A nanobody against Dictyostelium NEDD8-like protein 1

The starting design was a 112-residue nanobody modelled against the ubiquitin-like protein NEDD8-like protein 1 from Dictyostelium, with its CDR loops and framework both meeting the target. Every structure and binding outcome here was computed, and none was measured. Numbering runs sequentially along each chain and follows no antibody scheme.

Target sequence: MLVKVSIHGQEYDLEVQPTDKIQEIKSKINELNGTPVEQIHPYIAGHAMKDGTTISDYPQIVEGSKIQVRVILKSQSDNSEKSEKSGKSEKDCILM

Starting design: EVQLVESGGGLVQAGGSLRLSCVASGIIIRNNLLAWYRQPPGNERDWVATIYRTTIAYADSVKGRFTVSRDNAKNTLYLQMNSLEPEDTATYYCWDDDNEIWGQGTLVTVSS

Structure prediction before any mutation:
């Protein structure tokens, strides 16, 4: 099954199987663009895809679905607080 | 401005039918992966149905009762809901996977 992966505004095609674990998906993404696995946080329609689950645990995933990857580093030292002044490092795109 | 606006929700008796609409503005939805989700009271948002080109998929809980479709001329996504059950009570949202946007939602209440 061919899906799309969106990382930093770039899209990649990724071949996945229903039995693939999410940690295997993270490894495939690491092979595509070098992002360390521990920084890879995949989402389907805003829902976090958790380690220990498989692609088949997300029945909304079909051929052509986009998996959104957030690359999360450790907290940055100058993270502005959420007084709506900045988009801050951790998450303004987490809004739903 | 880009937005999705759902309508057609309301109160309906069990066994009844409703048709939801999701009108897109500021984008063309013709080639986009579009979906319906629903959020039952006090629960997470659950996937209902997806349409992408000729691919149509449904959650098991709605198969045979719900039909997703789109009208490209009206830039509108539809969800036909038949044989409604109280468990279908939720706020229904449309989702555009390409643009990563949600609609505001429309409430469906199914009474027994």
């Amino acid at each position: 099954m061919l899906v799309k992966v969106s990382i930093h505004g770039q899209e990649y095609d990724l071949e996945v199987q229903p039995t693939d674990k999410i940690q295997e998906i993270k490894s495939k993404i690491n092979e595509l663009n070098g992002t360390p696995v521990e920084q890879i946080h995949p989402y389907i329609a805003g829902h976090a895809m958790k380690d220990g689950t498989t692609i088949s645990d997300y029945p909304q995933i079909v051929e052509g679905s986009k998996i959104q990857v957030r690359v999360i580093l450790k907290s940055q030292s100058d993270n502005s607080e959420k007084s709506e002044k900045s988009g801050k490092s951790e998450k303004d795109c987490i809004l739903m | 401005e880009v937005q999705l606006v759902e309508s057609g929700g309301g109160l309906v008796q069990a066994g009844g039918s409703l048709r939801l609409s999701c009108v897109a503005s500021g984008i063309i939805i013709r080639n986009n992966l579009l979906a319906w989700y629903r959020q039952p009271p006090g629960n997470e948002r659950d996937w209902v149905a997806t349409i992408y080109r000729t691919t149509i998929a449904y959650a098991d809980s709605v198969k045979g009762r719900f039909t997703v479709s789109r009208d490209n001329a009206k830039n509108t996504l539809y969800l036909q809901m038949n044989s409604l059950e109280p468990e279908d009570t939720a706020t229904y949202y449309c989702w555009d996977d390409d643009n990563e946007i949600w609609g505001q939602g429309t409430l469906v209440t199914v009474s027994s």

The binder's framework residues Tyr37 and Trp102, with Trp95 of CDR3, lay against the target's Ala45, while framework Trp47 covered the target's Pro59 and Gln60. Leu33 of CDR1 and Tyr52 of CDR2 rested on target loop residues Ser65 and Gly64, respectively. In CDR3, Asp97, Asp98 and Glu100 gathered around the target's strand residue Lys66. All mutations were made in the binder, each time in the best version so far, called the working design.

Step 1. Asparagine 32 to histidine and aspartate 97 to asparagine: probably a large impairment. Position 32, in CDR1, made no lasting contact either way. Asp97 had hydrogen-bonded to the backbone of target Lys66, whereas Asn97 only grazed that region, and the binder shifted.

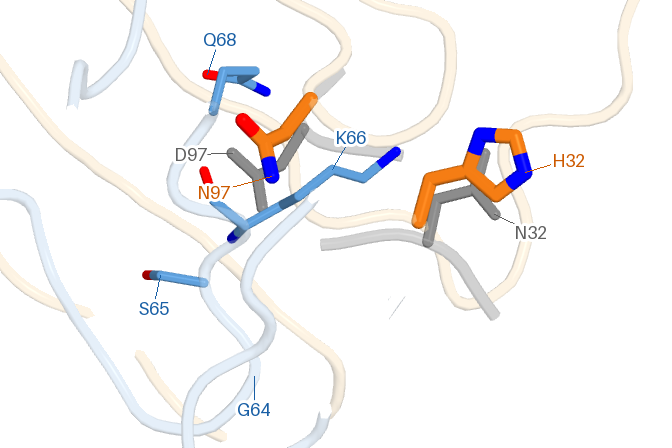
Asn32 to His and Asp97 to Asn near target Ser65, Lys66 and Gln68, with old side chains gray, new ones orange and target residues blue. The close-ups each come from a single predicted structure, whose polar contacts are dashed; the text goes by what most predictions agree on, which may be fewer bonds.

Step 2. Carrying aspartate 97 to asparagine and glutamate 100 to phenylalanine, the binder formed a predicted interaction far weaker than the working design's. No reliable pose emerged. Glu100 had made a salt bridge with target Lys66, and removing two negative charges beside that lysine may have cost too much.

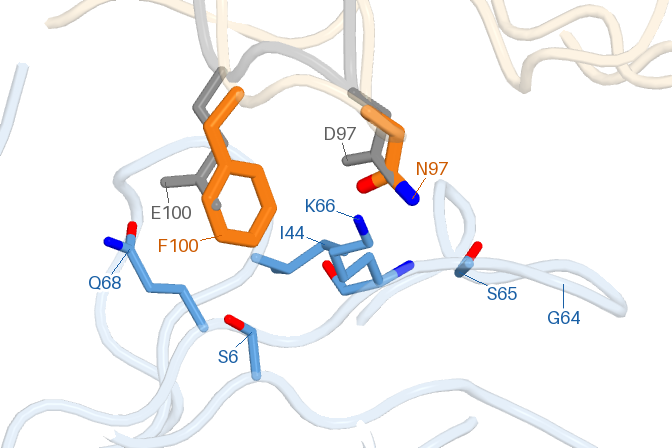
Asp97 to Asn and Glu100 to Phe near target Ser6, Lys66 and Gln68.

Step 3. With isoleucine 28 to threonine, tyrosine 52 to isoleucine and aspartate 98 to tyrosine, the binder was predicted to bind far worse. Ile28 had no stable contact, but Tyr52 had covered target Gly64, and Asp98's backbone had bonded to target Lys66. The variant could not be placed confidently, leaving the cause open.

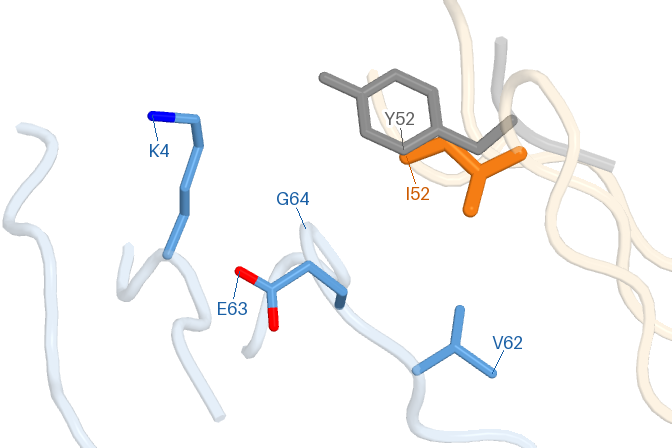
Tyr52 to Ile near target Glu63 and Gly64.

Step 4. Leucine 33 to asparagine, aspartate 97 to asparagine and glutamate 100 to phenylalanine: a probable improvement. Asn33 hydrogen-bonded to target Ser65, where leucine had only packed. Asn97 kept the bond to the target's Lys66 backbone, and Phe100 traded the salt bridge for packing across target Ser6, Lys66 and Gln68. Only position 33 differed from step 2, so that mutation made the difference in this background, perhaps by suiting a polar neighbor. This became the working design.

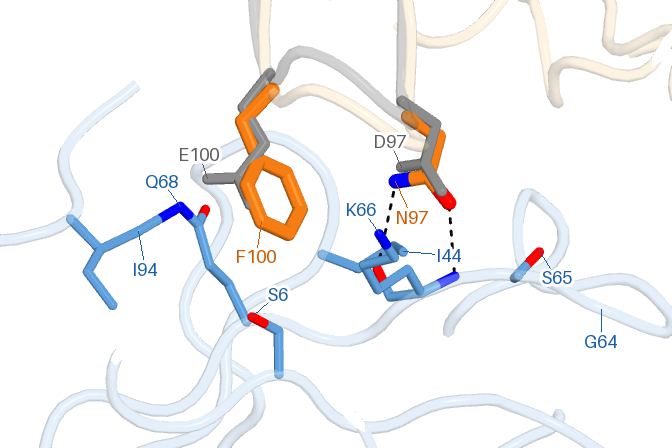
Glu100 to Phe and Asp97 to Asn near target Ser6, Lys66 and Gln68.

Step 5. Tyrosine 52 to tryptophan, asparagine 97 to alanine and phenylalanine 100 to threonine gave a much weaker modelled interaction. The pose was uncertain. Alanine has no side-chain group for hydrogen bonding and threonine covers less surface than phenylalanine, though the larger ring beside target Glu63 and Gly64 could also have interfered.

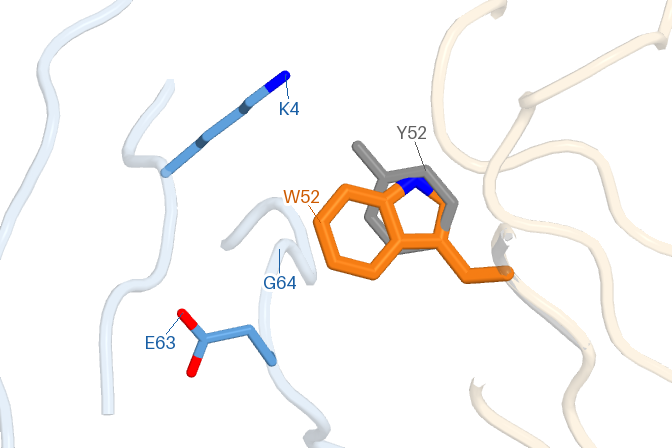
Tyr52 to Trp near target Glu63 and Gly64, overlaid on the earlier design's pose.

Step 6. Carrying threonine 50 to glutamate and tyrosine 52 to arginine, the binder was expected to bind far worse, and it found no dependable position. Thr50 had brushed target Gln60 and Val62, and Tyr52 had lain on target Glu63 and Gly64. Long, charged side chains in CDR2 may have fitted poorly against this loop.

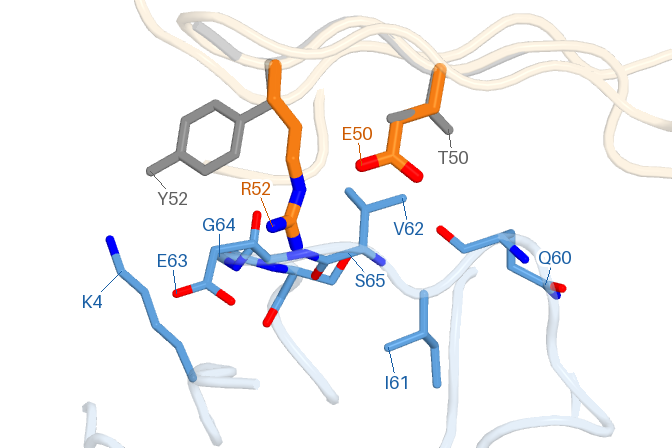
Tyr52 to Arg and Thr50 to Glu near target Gln60 and Glu63, overlaid on the earlier pose.

Step 7. Asparagine 33 to serine and asparagine 97 to lysine: a likely severe impairment, with no trustworthy pose. The asparagines had hydrogen-bonded to target Ser65 and Lys66, respectively. Lys97 would bring positive charge close to the target's own lysine, a plausible but untested explanation.

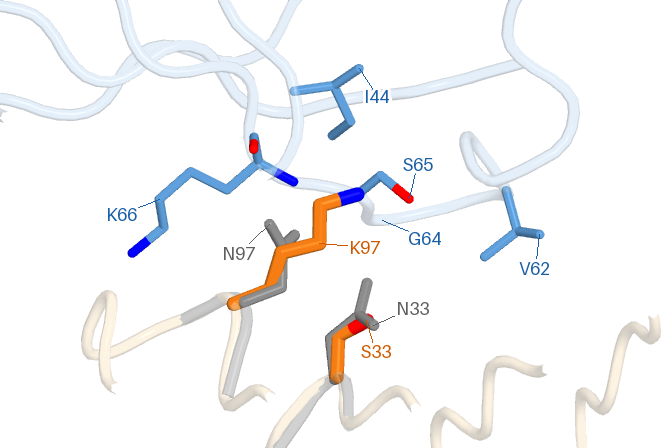
Asn97 to Lys and Asn33 to Ser near target Ser65 and Lys66, overlaid on the earlier pose.

Step 8. With isoleucine 56 to threonine and aspartate 98 to tryptophan, the computed interaction was stronger than the working design's. Position 56, in CDR2, stayed off the interface. Trp98 kept the main-chain bond to target Lys66, packed against target Lys4 and Lys66, and hydrogen-bonded to the target's Gly64 backbone. An indole can lie along lysine's hydrocarbon stem while donating a hydrogen bond, which may explain the gain, though it was not tested alone. The binder's Thr50 also gained a bond to the backbone of target Gln60. Both mutations were carried forward.

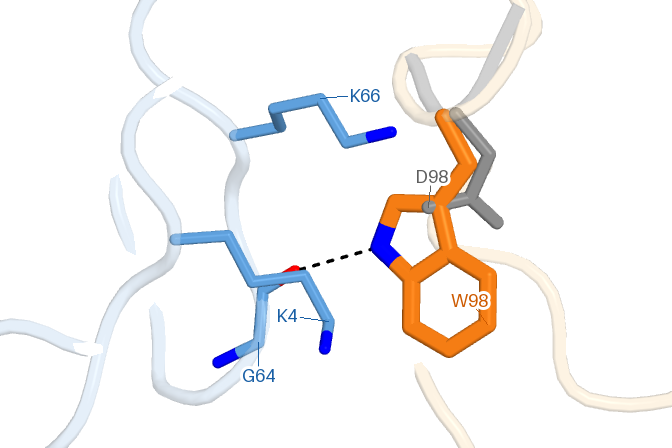
Asp98 to Trp near target Lys4, Gly64 and Lys66.

Step 9. Carrying threonine 50 to glutamate, asparagine 97 to tryptophan and phenylalanine 100 to isoleucine, the binder was predicted to bind much worse. No clear pose remained. Thr50 and Asn97 had both bonded to target backbone, and larger replacements may have crowded those close approaches. Phe100's ring was gone as well.

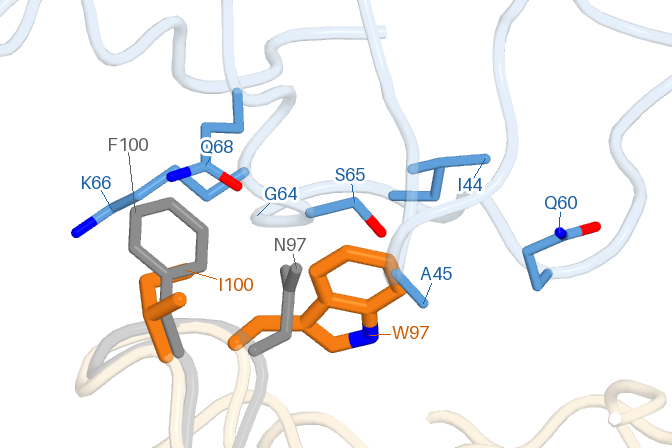
Phe100 to Ile and Asn97 to Trp near target Lys66 and Gln68, overlaid on the earlier pose.

Step 10. Arginine 30 to serine, asparagine 32 to histidine and asparagine 33 to serine: a probable improvement. Positions 30 and 32 had no lasting target contact before or after. Ser33 only skimmed target Gly64 and Ser65, giving up Asn33's hydrogen bond, and the binder's Tyr37 lost contact with target His47. The contacts did not explain the gain. This became the working design, and its tolerance of Ser33 pointed to Lys97 as the likelier problem in step 7.

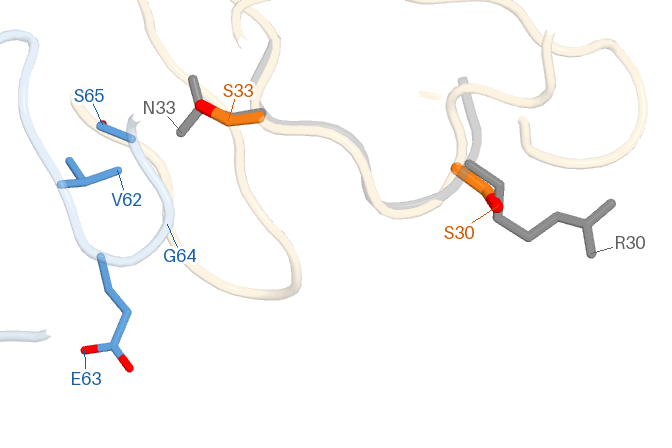
Asn33 to Ser and Arg30 to Ser, with target Gly64 and Ser65.

Step 11. Serine 33 to glutamine, tryptophan 98 to tyrosine and phenylalanine 100 to glutamate left the predicted interaction far weaker. Gln33 added hydrogen bonds to target Gln60 and Ser65, but Tyr98 kept only the main-chain bond, and Asn97 stopped packing against target Lys66. Phe100 had by now spanned target Ser6, Lys66, Gln68 and Met96, whereas Glu100 reached only Gln68. The new polar contacts apparently could not replace the lost packing.

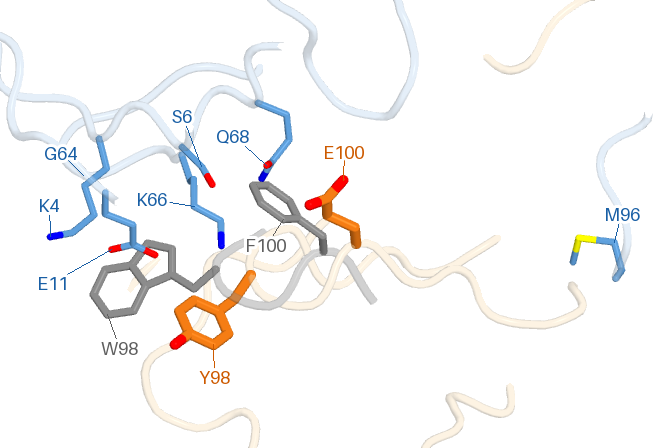
Phe100 to Glu and Trp98 to Tyr near target Lys4, Lys66 and Gln68.

Step 12. With tyrosine 52 to histidine, alanine 57 to arginine and asparagine 97 to arginine, the binder was expected to bind far worse. Its placement was unresolved. Ala57, in CDR2, had just reached target Pro59 and Val62. As in step 7, a long cation replaced Asn97 beside target Lys66, although either CDR2 mutation could have contributed.

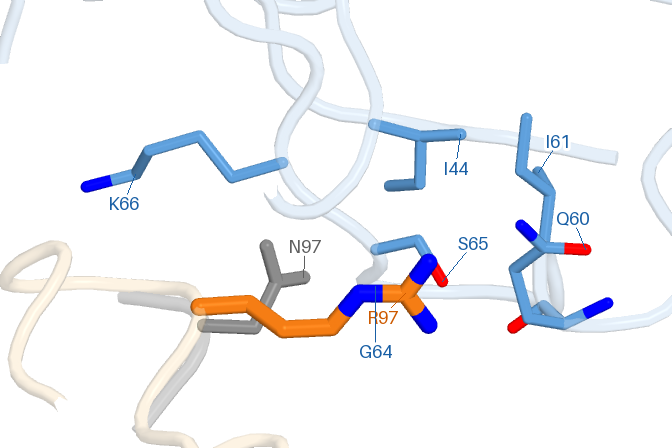
Asn97 to Arg near target Ser65 and Lys66, overlaid on the earlier pose.

Step 13. Serine 33 to threonine, alanine 57 to threonine and phenylalanine 100 to tyrosine: probably a major impairment. Thr33 bonded to the target's Gly64 backbone and Thr57 packed against target Val62, but Tyr100 retained only target Gln68. The binder's Arg45 also lost a backbone bond to target His47, and its Thr55 left target Val62. The added hydroxyl may have displaced the ring.

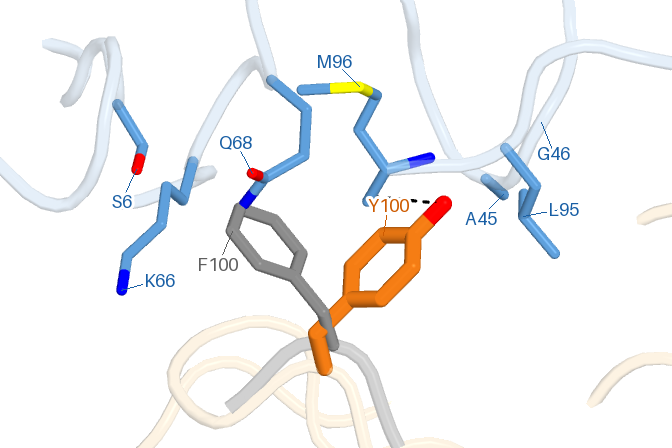
Phe100 to Tyr near target Ser6, Lys66, Gln68 and Met96.

Step 14. Carrying tyrosine 52 to arginine, alanine 57 to arginine and phenylalanine 100 to tyrosine, the binder formed a far weaker modelled interaction. Arg52, Arg57 and Tyr100 bonded to the target backbone at Glu63, Pro59 and Gly46, respectively. Yet Tyr100 again gave up target Ser6, Lys66 and Met96, suggesting that this packing mattered more than extra hydrogen bonds.

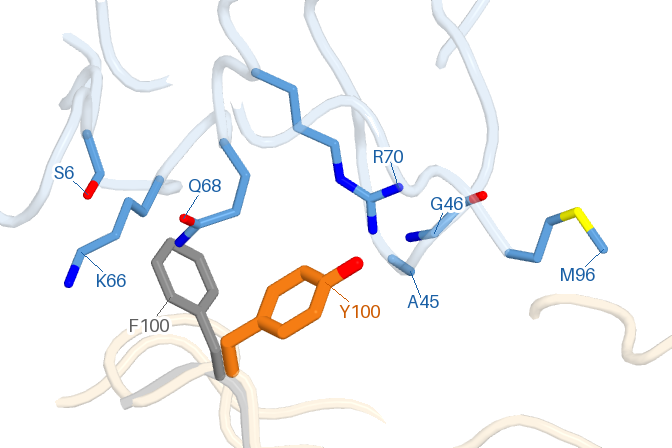
Phe100 to Tyr near target Gly46, Lys66 and Gln68.

Step 15. With threonine 50 to tyrosine and phenylalanine 100 to valine, predicted binding was much worse, and no convincing pose appeared. Tyrosine may have been too large where Thr50 met the target's Gln60 backbone, or valine too short to span Phe100's patch.

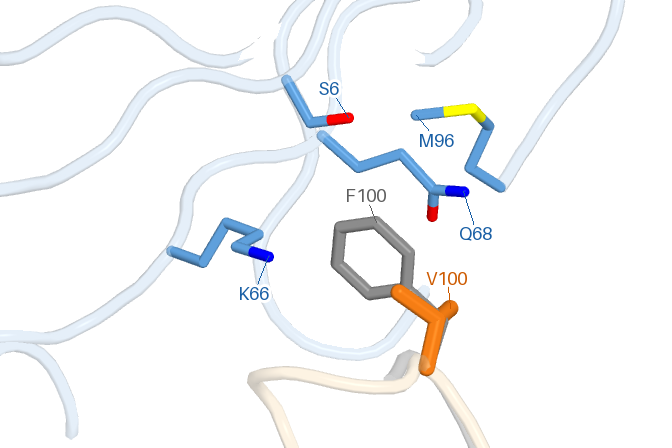
Phe100 to Val near target Ser6, Lys66 and Gln68, overlaid on the earlier pose.

Step 16. Tyrosine 52 to histidine, tryptophan 98 to tyrosine and phenylalanine 100 to glutamate: a probable large impairment. His52 bonded to the target's Glu63 backbone, and Glu100 restored the original salt bridge with target Lys66. As in step 11, however, Tyr98 kept only its main-chain bond, and much of the aromatic packing disappeared, which the salt bridge seemingly could not offset.

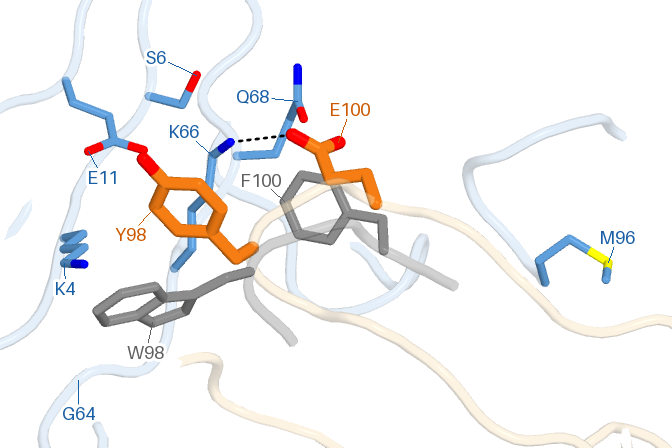
Phe100 to Glu and Trp98 to Tyr near target Lys4, Ser6 and Lys66.

Step 17. Tyrosine 52 to lysine, tryptophan 95 to tyrosine and asparagine 97 to glutamate produced a far weaker computed interaction, without a settled pose. The original residues had met target Gly64, Ala45 and Lys66, respectively, so the loss could not be assigned to one site. An acid near the target's lysine was not enough to rescue the combination.

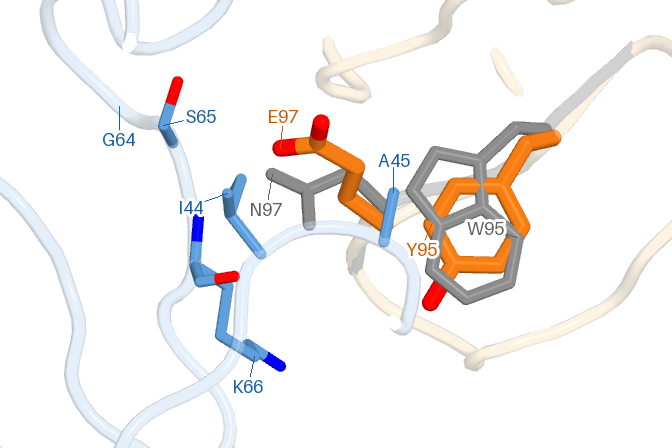
Asn97 to Glu and Trp95 to Tyr near target Ala45 and Lys66, overlaid on the earlier pose.

Step 18. Carrying serine 33 to arginine, threonine 50 to alanine and phenylalanine 100 to leucine, the binder was predicted to bind far worse. The pose was unreliable. Arginine added bulk beside target Ser65, alanine removed Thr50's hydroxyl near target Gln60, and leucine lacked Phe100's flat face. Any of these might have been responsible.

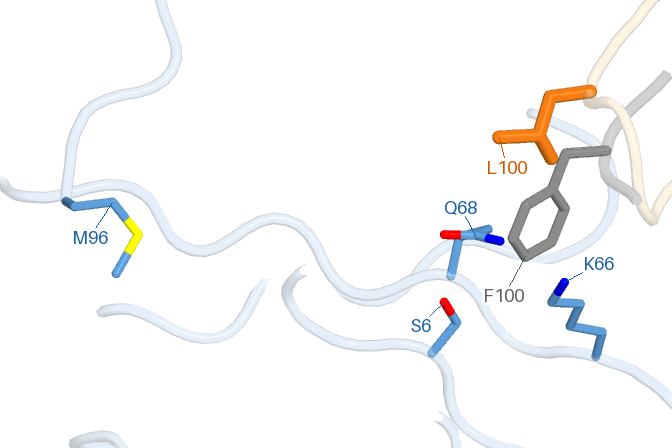
Phe100 to Leu near target Ser6, Lys66, Gln68 and Met96.

The best design overall came from step 10 and included the mutations kept from steps 4 and 8. It had a confidently modelled interface and was predicted to bind far better than the start.

Final design: EVQLVESGGGLVQAGGSLRLSCVASGIIISNHSLAWYRQPPGNERDWVATIYRTTTAYADSVKGRFTVSRDNAKNTLYLQMNSLEPEDTATYYCWDNWNFIWGQGTLVTVSS

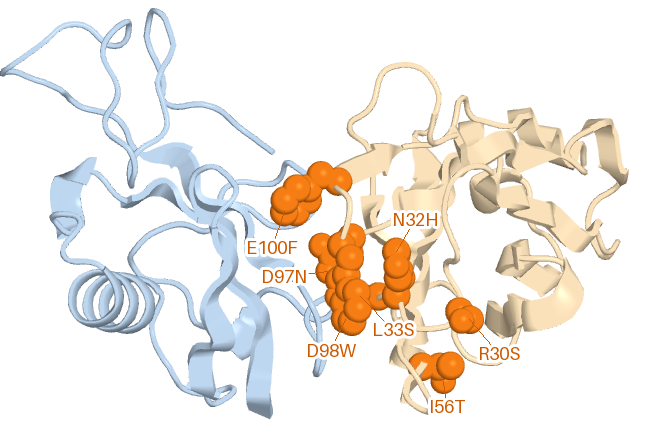
The final complex, with the target pale blue, the binder pale orange and side chains that differ from the start as orange spheres.

The predictions favor a binder that surrounds the target's Lys66 with packing and backbone hydrogen bonds. That means tryptophan at binder position 98, reaching target Lys4 and Gly64, and phenylalanine at 100, across target Ser6, Gln68 and Met96. Position 97 suits a short polar side chain, such as asparagine, that can bond to the Lys66 backbone.

Along the target loop from Pro59 to Ser65, the favored binder residues are Trp47, a small hydroxyl-bearing Thr50, Tyr52, Thr55 and a compact polar residue at 33. The binder's Tyr37, Trp95 and Trp102 cover target Ala45, and its Arg45 makes a backbone bond to target His47.

The predictions argue against long or positively charged side chains at binder position 97, bulk at 50, and replacing the rings at 52, 98 or 100 of the final design, even with tyrosine at the last two. Extra hydrogen bonds did not make up for lost aromatic packing. Because every step combined mutations, these preferences for individual positions remain inferences.